A tyrosine on a strand of the sulfur relay protein TusB/DsrH from Aneurinibacillus migulanus marked this site, with helical leucines nearby and acidic side chains at the edge. The binder was a nanobody, and residues are numbered sequentially along each chain. Structures and effects on binding were all computed, and nothing was tested at the bench.

Target: MEKALFILSKQKDQIADDIIAETGNGTVVLVQDAVYRQNEWSLPVYAEKDDVEARGIRSRYELVEIEEILDLIELHSHVIVL

Starting nanobody: QVQLQESGGGLVQPGGSLRLSCAASGRFPVVSVSGWFRQAPGKGREFVASIWRLDGSTDYTDSVKGRFTISRDNAKNTMYLQMNNLKPEDTATYYCARGEGISDTITPSSYDHWGQGTQVTVSS

Computed backbone of the complex, before any changes:
Amino acid sequence: MEKALFILSKQKDQIADDIIAETGNGTVVLVQDAVYRQNEWSLPVYAEKDDVEARGIRSRYELVEIEEILDLIELHSHVIVL
Amino acid sequence: QVQLQESGGGLVQPGGSLRLSCAASGRFPVVSVSGWFRQAPGKGREFVASIWRLDGSTDYTDSVKGRFTISRDNAKNTMYLQMNNLKPEDTATYYCARGEGISDTITPSSYDHWGQGTQVTVSS
């Protein structure tokens, strides 16, 4: 898949936000403290299930397991960790 | 445990339309593909159409392009195949299928789960 996969680990990162907005396509995966995010992107966004549960929050995004994140990484030719 | 159940098959005149449904009983992984295959008597299963869960990308075999449309309703966990301008050569048992992880969308062996099939008969 030629579209980018963005993996975010930080709750706040304006550079990451700007990069994703300018790219305009791809998929976002939230891990660690990034699961606290409330961004309204126009592209698919997923939050890692164990990180959400460990923090005791309700995610606005669909939850995914680590195995699914590994499949996403394998599927994409461009993986951007921010 | 995912289970798939097709519905909507039947007998229709040439030029007619049918809408097939494929209801699933479990969550699809994000990296998964749903597909429709068909099998006429004495033949193997032939790819008809596919749709990726991740981005909704679709593919169709050449003989159905412009006539068939695959779609999904995530809220109902259901996939559809709208079949327009049906022809006698579309007569077959139609199967829905799902492949998880990385899979080839055209090859039946790439799909992990299959429905029982629904008969579509286009009589002249």

Initially, the binder's CDR1 and CDR2 loops set hydrophobic side chains against target Tyr46, Leu72 and Leu75, while its arginines paired with Glu62 and Glu68. Below, mutated residues belong to the binder and their partners to the target.

The first candidate changed Arg27 to Lys and Val30 to Lys in CDR1. Arg27 had paired with Glu62 and Glu68 and hydrogen-bonded to the Leu63 backbone, while Val30 lay against Tyr46 and Leu72. The candidate scored far below the start, with no reliable placement on the target. A charge on that hydrophobic patch may have been costly.

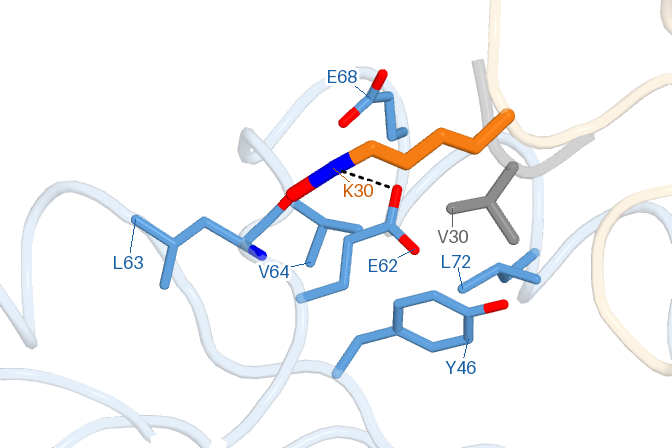
Val30 to Lys near target Tyr46, Glu68 and Leu72, with the old side chain gray, the new one orange and target residues blue. Dashes in these pictures mark polar contacts in a single prediction; some don't hold up in repeat predictions, and the text doesn't count them.

Pro29 to Ser came next, with Leu54 to Val in CDR2. The proline had rested on Glu68, and the leucine on Met1, Tyr46 and Leu72. This pair outperformed the start in silico and became the running best. Ser29 only grazed the target, while Val54 touched Met1, Thr27 and Leu72 and made a backbone hydrogen bond to Tyr46. Val30 gained packing on Val64 and Glu68, and Trp52 on Leu75, although Arg27 released Glu62 and Leu63, and Ile102 left Leu75. The loops apparently resettled, through either mutation or both.

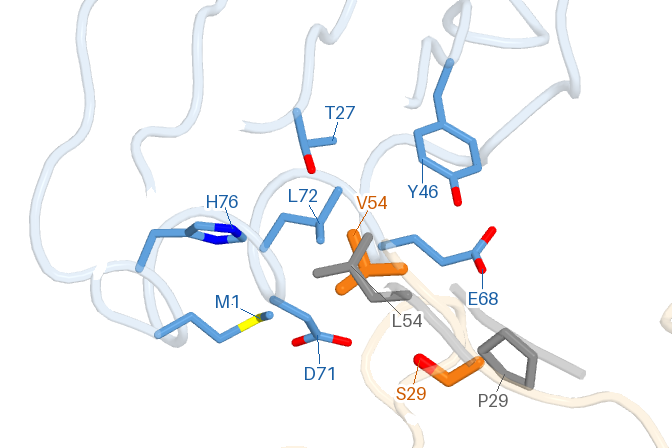
Leu54 to Val and Pro29 to Ser, with target Met1, Thr27, Tyr46, Glu68 and Leu72.

Arg53 to Tyr and Ser57 to Gly replaced a salt bridge to Glu62 and a faint touch on Met1 and Lys3. The candidate scored level with the running best and was not kept. Tyr53 hydrogen-bonded to Glu62 and lay against it, perhaps replacing the charge pair, while Gly57 made no lasting contact.

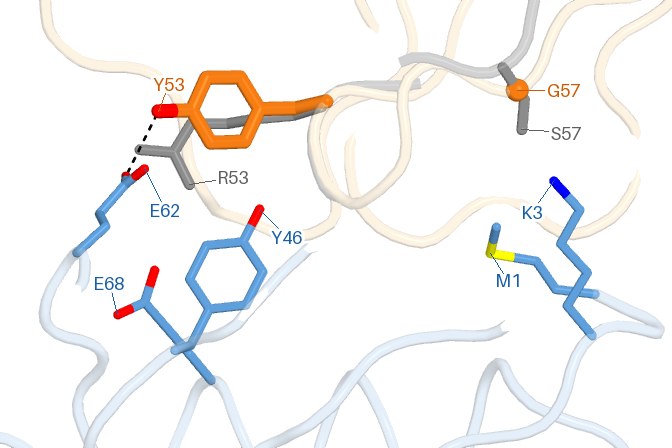
Arg53 to Tyr and Ser57 to Gly, with target Met1, Lys3 and Glu62.

Arg53 to Tyr was then paired with Gly101 to Pro, at a CDR3 position that had brushed Leu75. The prediction was essentially unchanged, and the running best stayed. Tyr53 again engaged Glu62, suggesting that this glutamate did not require a positive partner.

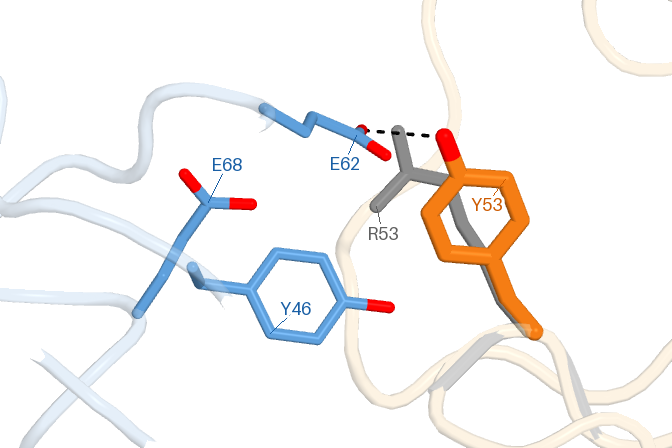
Arg53 to Tyr, with target Tyr46, Glu62 and Glu68.

Val54 to Trp and Asp55 to Tyr altered the residue on Met1, Thr27 and Leu72 and its neighbor, which formed a salt bridge with Lys3. The result was expected to be a much weaker binder and had no dependable pose. Two adjacent large rings may have crowded the loop.

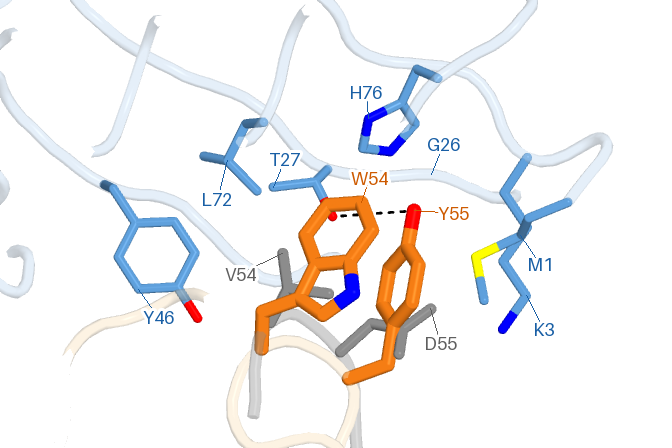
Val54 to Trp and Asp55 to Tyr, with target Met1, Lys3, Thr27 and Leu72.

Val30 to Asn and Val54 to Ile changed two valines that both touched Leu72. The candidate underperformed badly in silico and could not be placed with confidence. A polar amide plausibly suited the hydrophobic surroundings of position 30 poorly, though the isoleucine could also have contributed.

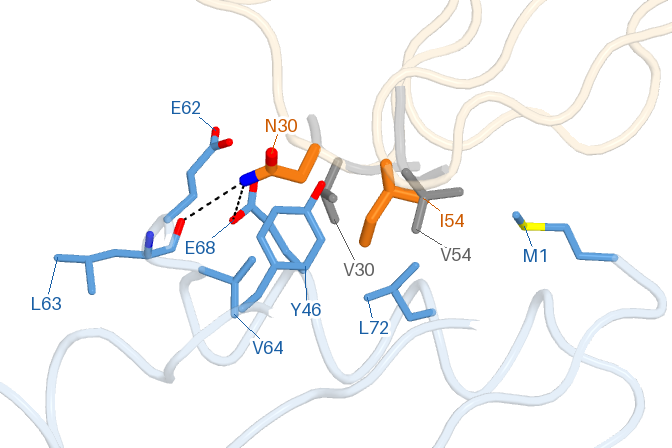
Val30 to Asn and Val54 to Ile, with target Tyr46, Val64 and Leu72.

Val54 to Leu restored the original residue beside Met1 and Leu72, while Ser57 to Lys replaced the serine skimming Met1 and Lys3. This scored far below the running best, its pose uncertain. Since leucine had been accommodated in the start, suspicion fell on placing a lysine near target Lys3.

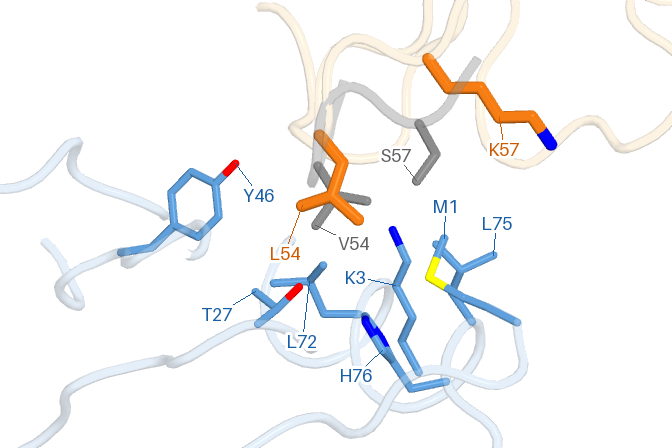
Val54 to Leu and Ser57 to Lys, with target Met1, Lys3 and Leu72.

In CDR1, Ser29 to His and Val30 to Arg replaced a light touch on Glu68 and Asp71 and the packing on Tyr46, Val64, Glu68 and Leu72. Predicted binding was far weaker, and no convincing complex emerged. The nearby acids apparently could not compensate for losing a compact hydrophobic residue.

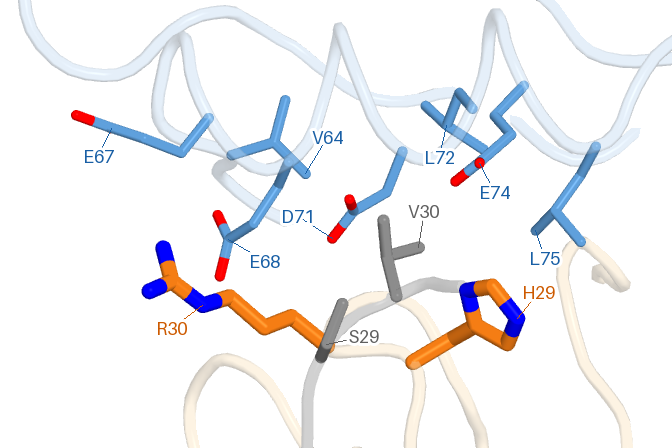
Val30 to Arg and Ser29 to His, with target Val64, Glu68, Asp71 and Leu72.

Arg53 to Phe and Asp55 to Glu changed the partners of Glu62 and Lys3. The pair fell far below the running best in silico, without a trustworthy pose. Phenylalanine lacks the hydrogen-bond donor that arginine and tyrosine offered Glu62, but the longer acid may also have fitted poorly.

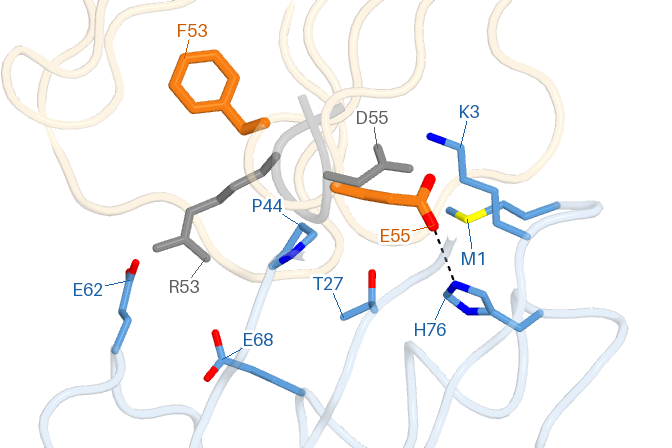
Asp55 to Glu and Arg53 to Phe, with target Lys3 and Glu62.

Arg53 to Pro and Val54 to Ile involved the Glu62 salt bridge and the residue whose backbone bonded to Tyr46. A much weaker binder was expected, with no clear placement. Proline could not pair with Glu62 and may have distorted the loop, although isoleucine had now featured in two poor candidates.

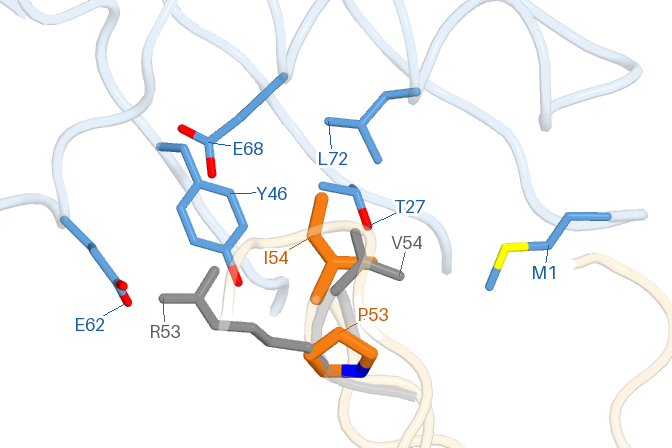
Val54 to Ile and Arg53 to Pro, with target Tyr46, Glu62 and Leu72.

Asp55 to Gly removed the partner of Lys3, and Gly101 to Val enlarged a residue just reaching Leu75. The candidate scored far lower and lacked a reliable pose. Either mutation could have upset a loop's shape, one by adding flexibility and the other by restricting it.

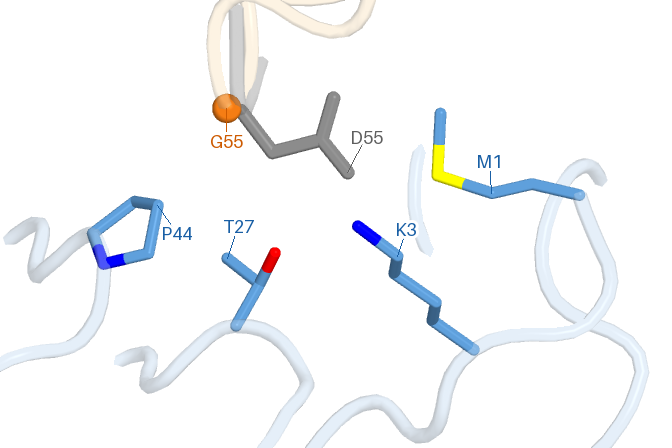
Asp55 to Gly, with target Met1, Lys3, Thr27 and Pro44.

Val54 to Phe, at the contact with Met1, Thr27 and Leu72, came with Ile102 to His, where CDR3 had no lasting contact. This was expected to be a stronger binder and became the running best. Phe54 kept the valine's contacts, including the backbone bond, and added packing on Tyr46 and His76. His102 only brushed Leu75, Ser29 settled on Glu68, and Asp55 lost its salt bridge. Fuller coverage by the ring was the likeliest explanation, though it was not tested alone.

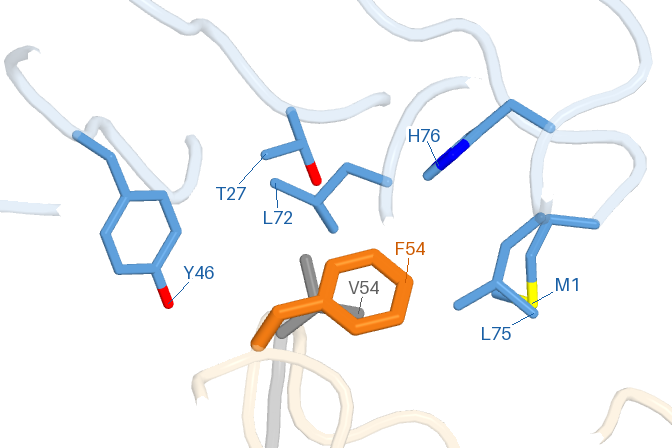
Val54 to Phe, with target Met1, Thr27, Tyr46, Leu72 and His76.

Arg53 to Lys changed the partner of Glu62, and Glu100 to Arg reversed a CDR3 charge that had no steady partner. The candidate scored far below the running best. Lys53 still paired with Glu62, Arg100 reached Asp71 and Asp55 regained Lys3, but Phe54 left Met1 and Thr27. That lost packing may have outweighed the salt bridges.

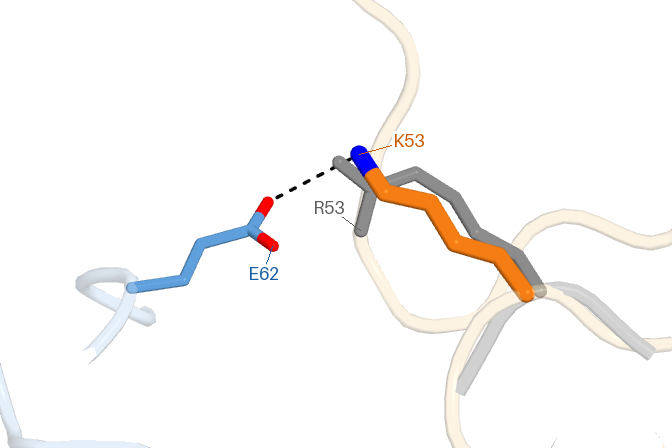
Arg53 to Lys, with target Glu62.

Glu100 to Arg was tried with Ile106 to Leu, neither position having held a steady contact. The pair underperformed in silico. Arg100 again bridged to Asp71 and Leu106 stayed clear of the target, while Phe54 lost Met1, possibly reflecting a small shift of the binder.

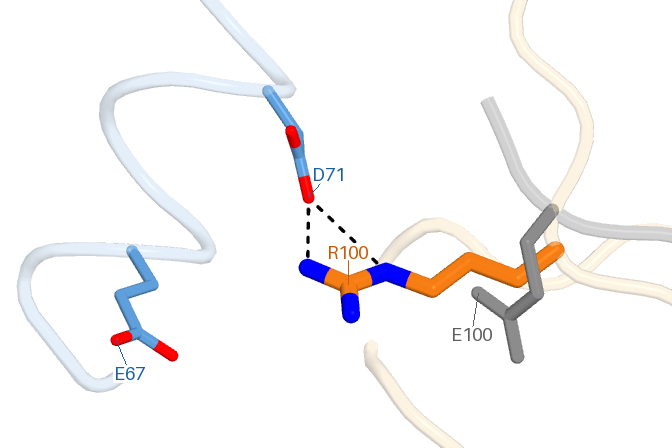
Glu100 to Arg, with target Glu67 and Asp71.

Another candidate combined Glu100 to Arg with Gly101 to Ser, at the glancing contact with Leu75. It was expected to be a weaker binder. Arg100 paired with Asp71 and Ser101 still grazed Leu75, so the contacts did not explain the decline, though the recurring arginine was suspect.

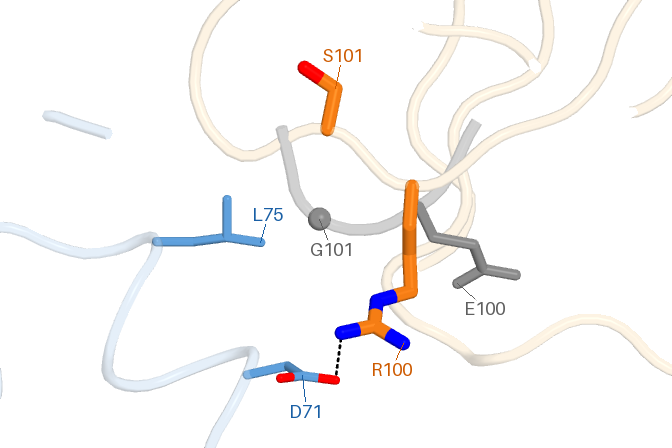
Glu100 to Arg and Gly101 to Ser, with target Asp71 and Leu75.

Asp55 to Glu and Gly101 to Pro altered light contacts with Met1, Lys3, Thr27 and Pro44, and with Leu75, respectively. The candidate scored far lower. Glu55 lay against Met1 and paired with Lys3, while Pro101 lost Leu75 and Ser29 lost its packing on Glu68. These shifts hardly explained so large a drop, but the proline's earlier tolerance pointed toward the glutamate.

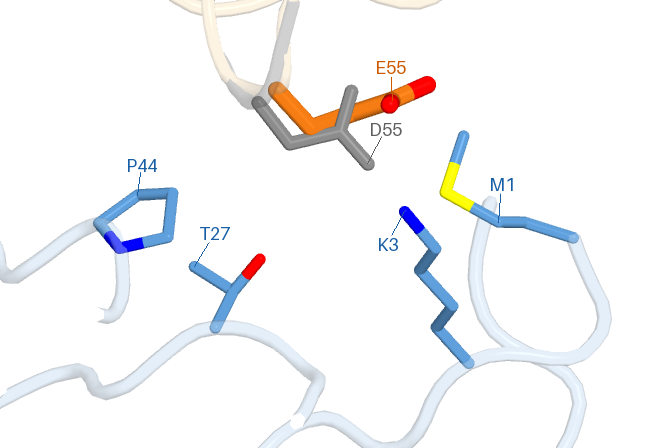
Asp55 to Glu, with target Met1, Lys3, Thr27 and Pro44.

Trp52 to Leu shrank a side chain spanning Met1 and Leu75, and Asp55 to Leu replaced the acid near Lys3. This underperformed heavily in silico, with no credible pose. Leucine may have been too small to stand in for the tryptophan, or the loop may have needed its aspartate.

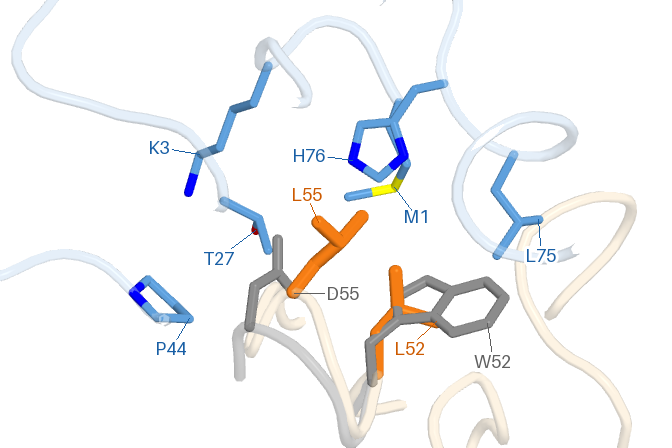
Asp55 to Leu and Trp52 to Leu, laid onto the earlier design's pose, with target Met1, Lys3 and Leu75.

The best design overall carried Pro29 to Ser, Leu54 to Phe and Ile102 to His. It scored far above the start, and its modelled interface was moderately confident.

Final nanobody: QVQLQESGGGLVQPGGSLRLSCAASGRFSVVSVSGWFRQAPGKGREFVASIWRFDGSTDYTDSVKGRFTISRDNAKNTMYLQMNNLKPEDTATYYCARGEGHSDTITPSSYDHWGQGTQVTVSS

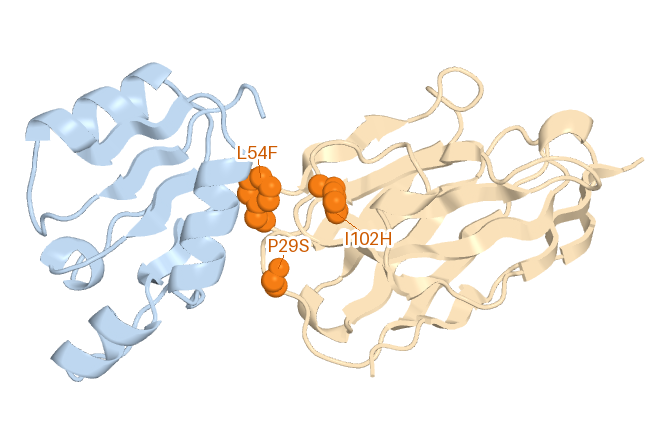
The final complex, with the target pale blue, the binder pale orange and side chains that differ from the start as orange spheres.

The predictions favored hydrophobic coverage of target Tyr46, Leu72 and Leu75. Binder Val30 and Val31 supplied compact side chains, Trp52 spanned Met1 and Leu75, and Phe54 reached from Met1 and Thr27 to His76. Backbone hydrogen bonds joined Val30 to Glu68 and Phe54 to Tyr46. At the edge, they favored Arg27 facing Glu68, and arginine or tyrosine at 53 facing Glu62.

They disfavored candidates with polar or charged residues at 30, isoleucine or tryptophan at 54, lysine at 57, arginine at 100 or any tested replacement for Asp55, although each came with a second mutation. Added salt bridges to Asp71 or Lys3 brought no predicted gain in the candidates that formed them.